# Mutating a nanobody against a Bacteroidota acylphosphatase

The surface covered by the nanobody comprised a helix of the Bacteroidota acylphosphatase and the neighbouring β-strands, offering hydrophobic side chains, polar groups and an exposed stretch of backbone. All structures and binding outcomes described here were computed predictions, and none was measured experimentally.

Target sequence: MLRHYNITVKGRVQGVAFRFNAQAEASKLDLTGYVKNLADGDVYIEAEGDEEKINKFINWCYVGPRLAQVQEVIAEESETKGFQTFELKR

Starting nanobody: QVQLQESGGGLVQAGGSLRLSCAASGISIRGQIVAWYRQTPGKQRERIAIIMYANVKKYVDSVKGRFTISRDDAKNTMYLQMNSLIPEDTAVYYCNLIALYRGRLQDFWGRGTQVTVSS

Predicted starting complex, target first:
């Protein structure tokens, strides 16, 4: 069943290749959506796919790439948008 | 209804050991982030141990080498092995589970168990 979660990652998460690695991890998990940096320093993600795989992706977000220092992850379900790929947005 | 229940706390002499357990019901801990926190009066709760993605374990410096977090997913239970206890370890210990539940990533907490380390 296709599910959609809005995910916010807080901490030292920009400038550490977070978006590139998030795209790679989401693709391995067959998730669609996108990842982008927010002006306040957060990383924002919308992810669609199987809920078990979204959960694994969220758990990865707590670790992040090697140089990330993740302080908090917030995730909430919302309506599906039908993303076709997992995009790295600027 | 999700519930977490700690056990294994108590009074122990400095240098001793305790093993805390936390049993979960109403949700499976399999694949979820689990952690132990502690709190002394007048201070905020401090995360001291966590199991993260791919079974990555992290500890605060004050407990590294003395405490070990573990889990038994078949028993739906997480553990904290505490060795070489010192009076500064005296606190209420809480287990924590982070999981998607009813459309939201949520923290679930136990009621806490007192650990008192006497000199």
């Amino acid at each position: 069943m296709l599910r959609h979660y809005n995910i916010t990652v807080k901490g030292r998460v920009q400038g550490v290749a977070f978006r590139f690695n998030a795209q790679a991890e989401a693709s391995k998990l067959d998730l669609t959506g996108y990842v982008k940096n927010l002006a306040d320093g957060d990383v924002y993600i919308e992810a669609e796919g199987d809920e078990e795989k979204i959960n694994k992706f969220i758990n990865w977000c707590y670790v992040g790439p090697r140089l990330a220092q993740v302080q908090e992850v917030i995730a909430e379900e919302s309506e599906t948008k039908g993303f076709q790929t997992f995009e790295l947005k600027r | 209804q999700v519930q977490l229940q700690e056990s294994g706390g108590g009074l122990v002499q400095a240098g001793g050991s305790l093993r805390l357990s936390c049993a979960a019901s109403g949700i499976s801990i399999r694949g979820q982030i689990v952690a132990w926190y502690r709190q002394t009066p007048g201070k905020q709760r401090e995360r001291i141990a966590i199991i993260m993605y791919a079974n990555v374990k992290k500890y605060v410096d004050s407990v590294k080498g003395r405490f070990t977090i573990s889990r038994d997913d078949a028993k739906n239970t997480m553990y904290l092995q505490m060795n070489s206890l010192i009076p500064e370890d005296t606190a209420v210990y809480y287990c924590n589970l982070i999981a998607l539940y009813r459309g939201r990533l949520q923290d679930f907490w136990g009621r806490g168990t007192q650990v008192t380390v006497s000199s």

Residues were numbered sequentially along each chain, without an antibody scheme. In the starting model, the binder's CDR1 met the helix, with hydrogen bonds from the Gly31 backbone to target Asn59 and from Gln32 to target Asn55. Binder Ile33, Met52 and Ile98 surrounded target Tyr62, while binder Tyr53 lay against target Asn59 and Trp60. In CDR3, Leu100 touched target Tyr5, Asn55 and Ile58, and binder Gly103 and Leu105 paired with the backbone of target Glu77 and Ala75, respectively. Each variant was made from, and compared with, the best design so far, termed the reference. Mutations always refer to the binder.

1. I33L+L105V gave a large predicted loss. Binder Ile33 had rested on target Asn59 and Tyr62, and binder Leu105 had bridged helix and strand through target Ile58, Tyr62, Val73 and Ala75. The variant could not be placed reliably. Both mutations preserved hydrophobicity, suggesting that shape mattered at one or both positions.

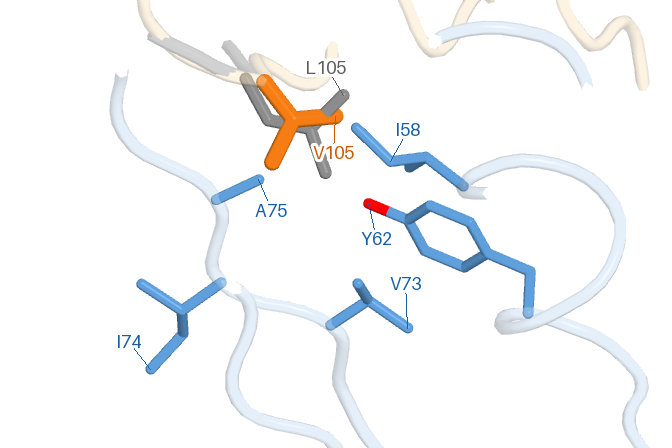
L105V beside target Ile58, Tyr62, Val73 and Ala75, with the old side chain gray, the new one orange and target residues blue. Each close-up shows one of several predicted models, with close polar atoms joined by dashes; the text follows the consensus of the predictions, so the two can differ.

2. I33D+R104H was far inferior by the score. No dependable binding geometry emerged. Aspartate may have been costly where isoleucine had covered the ring of target Tyr62, but binder Arg104, which had lain along target Glu76, was replaced at the same time.

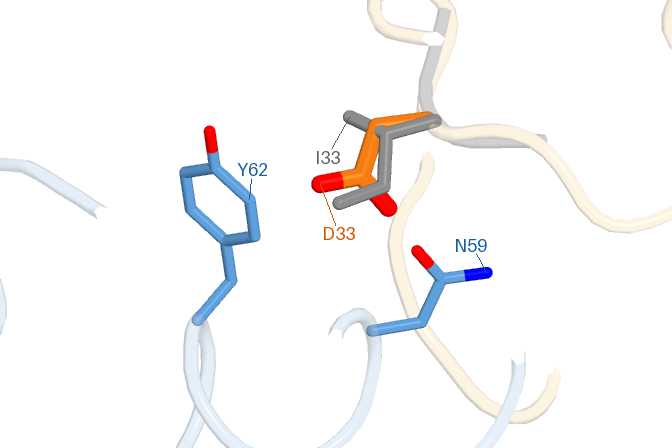
I33D, overlaid on the reference pose, near target Asn59 and Tyr62.

3. With G103P+L105P, the modelled interaction became much weaker. Both original residues had formed backbone hydrogen bonds with the target strand. Proline lacks an amide hydrogen and restricts the backbone, so it plausibly disrupted this pairing, although the model was too uncertain to show it.

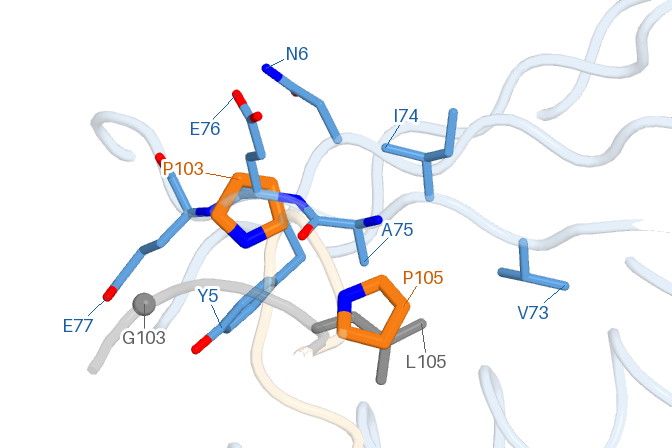
G103P+L105P, overlaid on the reference pose, along target Val73 to Glu77.

4. G31E+G103L+R104N+L105F was expected to reduce affinity sharply. It altered both the CDR1 glycine bonded to target Asn59 and the CDR3 segment running along target Ala75 to Glu77. Without a trustworthy pose, the new contacts were unknown, and no single mutation could be blamed.

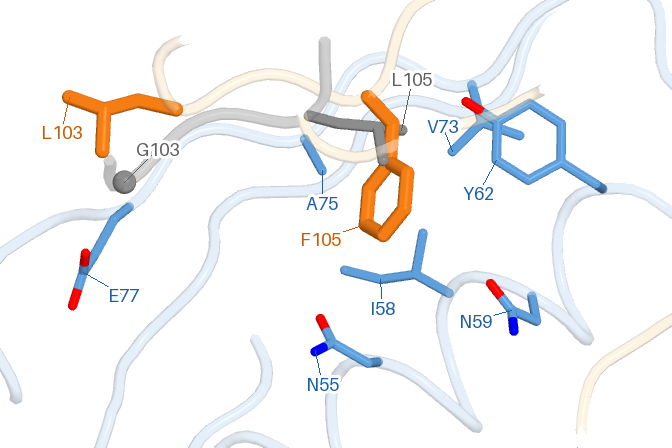
G103L+L105F with target Ile58, Tyr62, Ala75 and Glu77.

5. Y53L+I98V was inferior by the score, leaving the starting design as the reference. In CDR2, Leu53 still touched target Asn59 but lacked the tyrosine's hydrogen bond to target Glu25 and its contact with Trp60. Binder Val98 stayed against target Tyr62, whereas binder Met52 lost that contact. Sparser packing over the helix may have accounted for the decline.

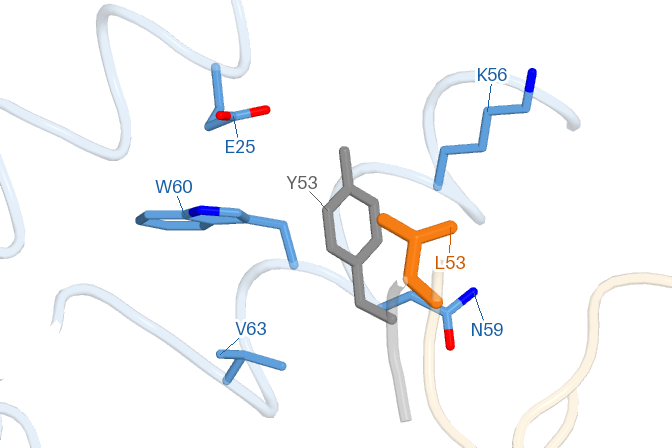
Y53L near target Glu25, Asn59 and Trp60.

6. M52P+K58I produced a predicted gain and became the reference. In CDR2, Pro52 kept methionine's contact with target Val63 but not Tyr62, while binder position 58 made no steady contact before or after. Binder Ile50 now reached target Tyr62, and binder Tyr53 reached target Val63 while losing its bond to Glu25. Binder Leu105 also left target Tyr62. Proline may have settled the loop favorably, although its effect was not isolated.

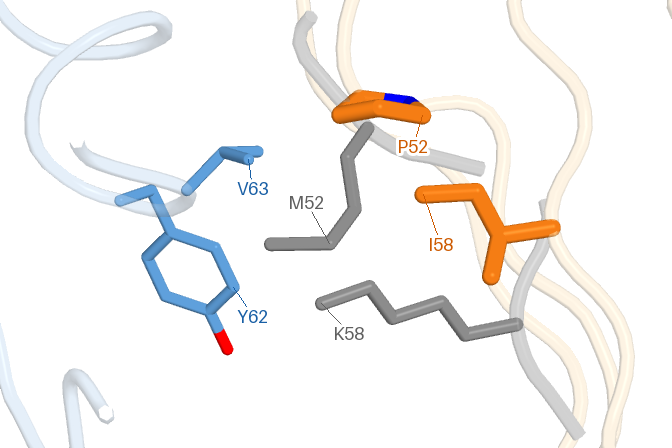
M52P+K58I with target Tyr62 and Val63.

7. A large predicted loss followed Q32D+I33L+V34M+P52Y. Binder Asp32 and Leu33 preserved their predecessors' contacts, Met34 made no lasting one, and Tyr52 lay on target Asn59 and Val63. A salt bridge even appeared between binder Arg30 and target Glu52. However, binder Gly31 and Ile50 parted from target Asn59 and Tyr62, respectively, suggesting that the loops sat less well on the helix.

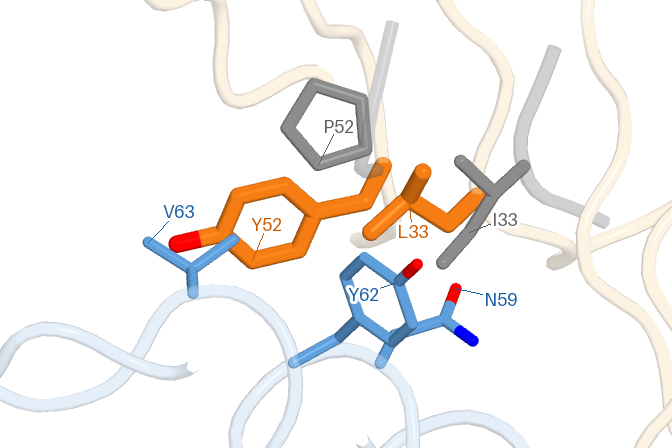
I33L+P52Y against target Asn59, Tyr62 and Val63.

8. I50V+Y53S+L100M+L105V greatly weakened the modelled interaction. All the replaced residues had packed against the target, those of CDR2 on the helix and the CDR3 leucines between helix and strands. Most replacements were smaller and may have left gaps, but no credible complex was available for inspection.

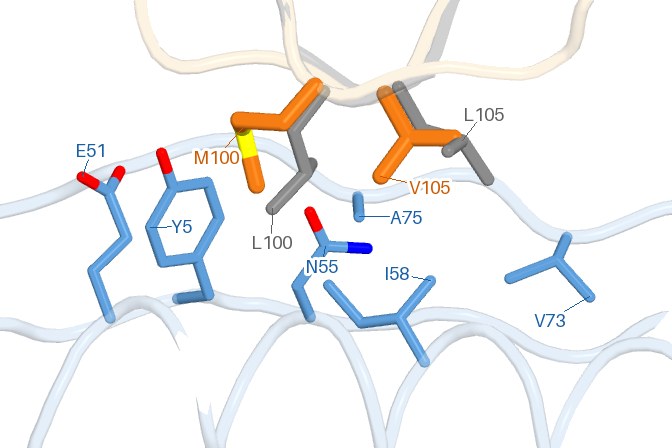
L100M+L105V, overlaid on the reference pose, near target Tyr5, Ile58, Val73 and Ala75.

9. R30S+Y53L+K57T+D107H was superior by the score and was carried forward. Binder Leu53 this time retained contact with target Asn59, Trp60 and Val63. Binder His107 formed a hydrogen bond to target Glu72, which the former aspartate might have repelled, and framework Arg47 bonded to the backbone of target Val70 and Gln71. Binder Gln32 lost its bond to target Asn55, while binder positions 30 and 57 remained disengaged. Leu53 had also appeared in variant 5, so the gain could not be assigned to it.

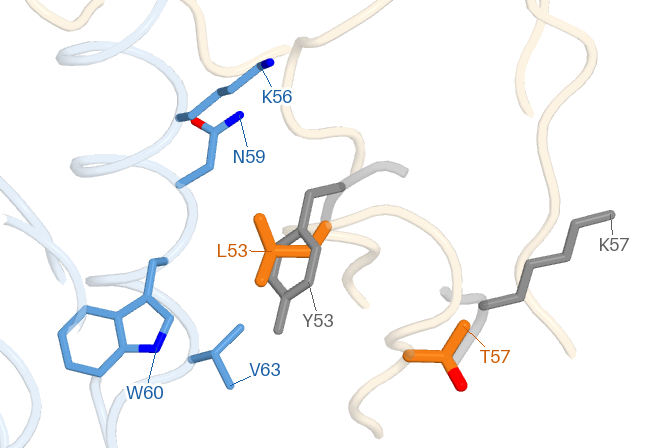
Y53L+K57T with target Lys56, Asn59, Trp60 and Val63.

10. P52I+L105F was expected to reduce affinity greatly. The larger side chains added contacts, Ile52 with target Asn59 and Phe105 with target Tyr62. Yet binder Gly31 lost its bond to target Asn59, and binder Arg47 released the target backbone. The extra bulk may have displaced these polar anchors.

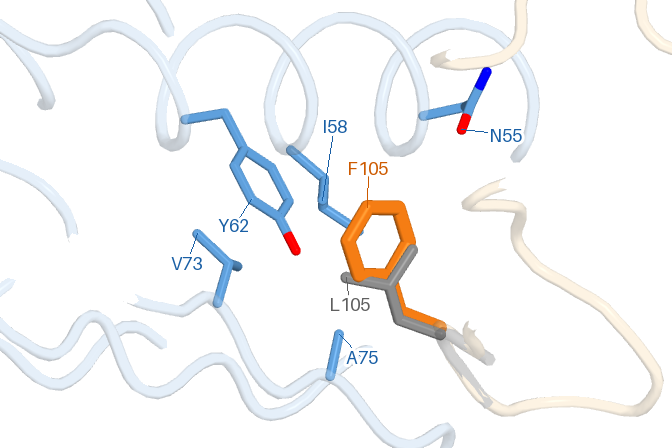
L105F among target Ile58, Tyr62, Val73 and Ala75.

11. G31E+P52I proved far inferior by the score. Binder Glu31 bonded through its backbone to target Asn55 instead of Asn59, and its carboxylate approached target Glu52, probably causing repulsion. Binder Ile52 spread beyond target Val63 onto Asn59 and Tyr62, but binder Ile50 left that tyrosine and binder Arg47 again lost its hydrogen bonds.

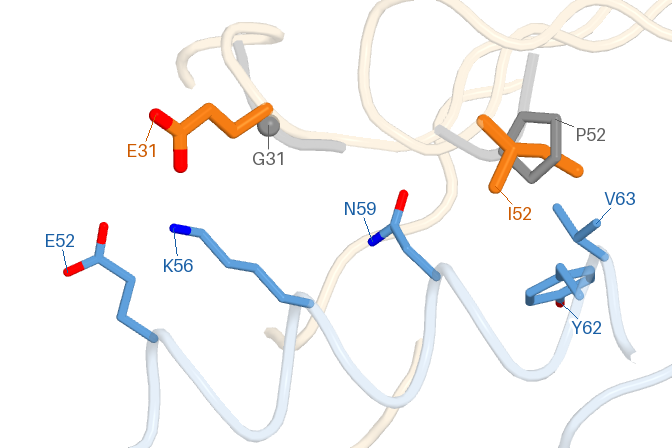
G31E+P52I near target Glu52, Asn59, Tyr62 and Val63.

12. Q32N+I33V strengthened the modelled interaction and became the reference. Binder Asn32, like the glutamine, only grazed target Asn55 and Asn59, and the shorter Val33 kept target Asn59 while giving up Tyr62. These local changes did not explain the gain, although a new salt bridge between binder Arg104 and target Glu76 may have contributed.

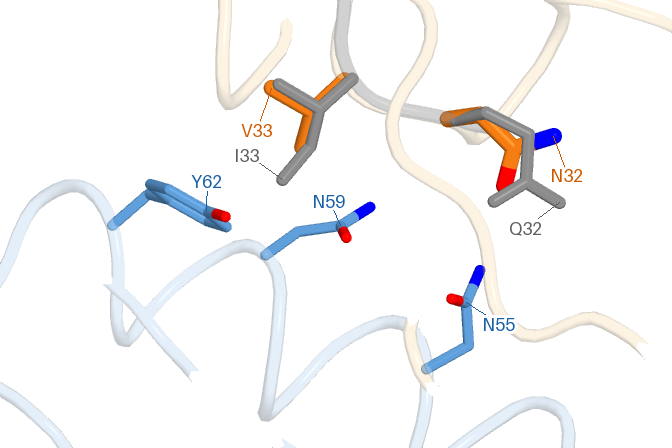
Q32N+I33V beside target Asn55, Asn59 and Tyr62.

13. For P52V+L53I+R104A+L105R, the predicted loss was large. Binder Val52 added contact with target Asn59, but Ile53 lost target Trp60 and Val63, and Ala104 gave up the salt bridge to target Glu76. Binder Arg105 maintained leucine's contacts and bonded to the backbone of target Val73, yet brought a charge to a hydrophobic patch, a plausible penalty. Hydrogen bonding by binder Gly31 and Arg47 also diminished.

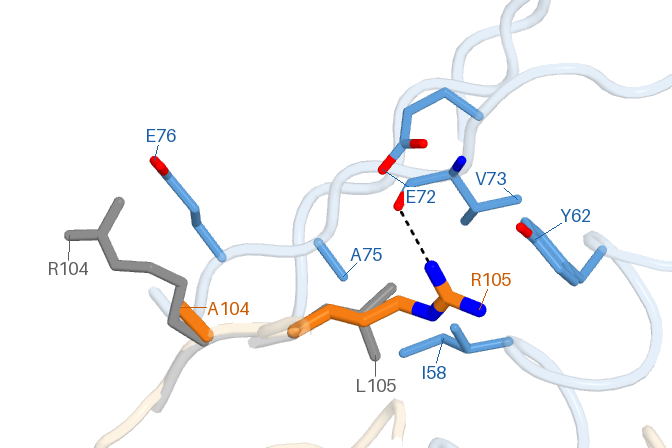
R104A+L105R with target Ile58, Val73, Ala75 and Glu76.

14. V33T+I50T was expected to reduce affinity substantially. Binder Thr33 exchanged packing on target Asn59 for a hydrogen bond, while binder Thr50 no longer held target Tyr62. Binder Arg47 also lost its bond to target Gln71. The added polarity apparently failed to compensate for the nonpolar contacts removed.

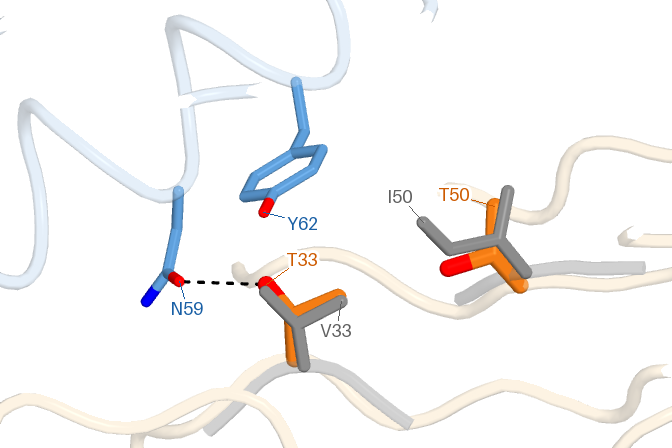
V33T+I50T near target Asn59 and Tyr62.

15. V33P+L53I left predicted affinity essentially unchanged, and the reference was retained. Binder Pro33 rested on target Asn59 as valine had, while binder Ile53 kept target Asn59 and Val63 but not Trp60. Contact with the tryptophan therefore seemed dispensable in this setting.

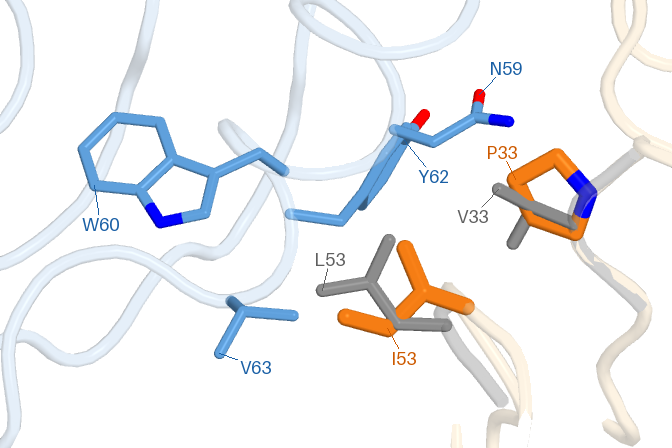
V33P+L53I with target Asn59, Trp60, Tyr62 and Val63.

16. The modelled interaction was much weaker with V33Y+P52L. Binder Tyr33 contacted target Tyr62 instead of Asn59, and binder Leu52 traded target Val63 for Asn59. Despite new hydrogen bonds elsewhere, binder Gly31 lost its bonds to target Asn55 and Asn59, consistent with larger side chains pushing CDR1 out of position.

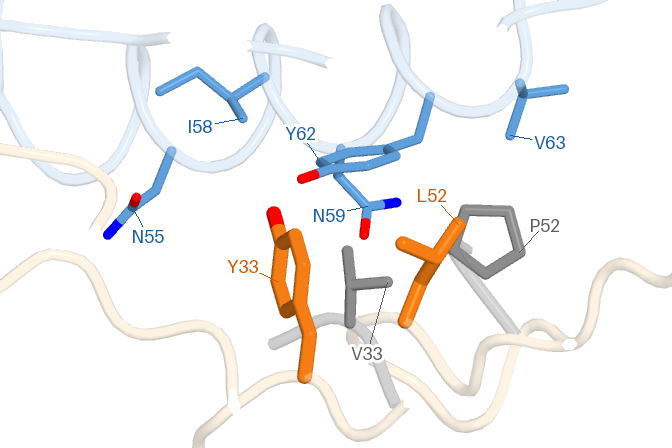
V33Y+P52L against target Asn55, Asn59, Tyr62 and Val63.

17. P52A+H107E brought a large predicted loss. Binder Pro52 had by then packed on both target Tyr62 and Val63, whereas alanine scarcely reached the helix. Binder His107 had only brushed target Tyr62 in this reference, and glutamate made no stable contact, perhaps being repelled by target Glu72. The hydrogen bonds of binder Arg47 and the packing of binder Ile50 also disappeared.

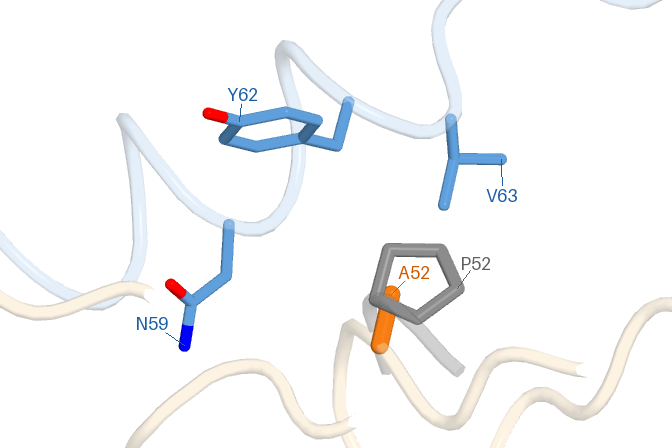
P52A beside target Asn59, Tyr62 and Val63.

The best design was variant 12, which had accumulated R30S+Q32N+I33V+M52P+Y53L+K57T+K58I+D107H. It was far superior to the starting nanobody by the score, and its interface was predicted with confidence.

Final sequence: QVQLQESGGGLVQAGGSLRLSCAASGISISGNVVAWYRQTPGKQRERIAIIPLANVTIYVDSVKGRFTISRDDAKNTMYLQMNSLIPEDTAVYYCNLIALYRGRLQHFWGRGTQVTVSS

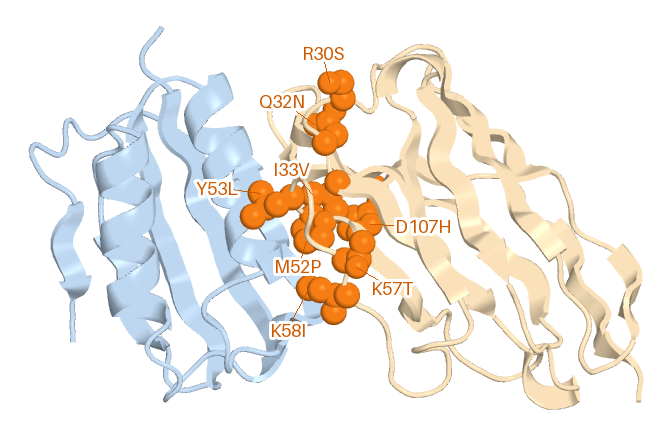
The final complex, with the target pale blue, the binder pale orange and side chains that differ from the start as orange spheres.

Over the target helix, the predictions favored compact, nonpolar binder residues: valine or proline at 33 against target Asn59, Pro52 against target Tyr62 and Val63, and leucine or isoleucine at 53. Binder Ile50 and Ile98 flanked target Tyr62, and binder Val56 touched target Val63. Between helix and strands, the favored design retained binder Leu100 and Leu105 around target Ile58.

Polar contacts framed this patch. The backbone of binder Gly31 bonded to target Asn55 and Asn59, binder Gly103 and Leu105 paired with the target strand, binder Arg104 formed a salt bridge with target Glu76, and framework Arg47 held the backbone of target Val70 and Gln71.

The predictions disfavored replacing binder Leu105 or Pro52, introducing proline into the strand-pairing segment, shortening Ile50, placing leucine, tyrosine or polar residues at 33, and putting acidic residues at 31 or 107, near target glutamates. Because every variant combined mutations, these preferences remained inferences. Overall, added local contacts did not bring a predicted gain when the hydrogen bonds of binder Gly31 or Arg47 were lost.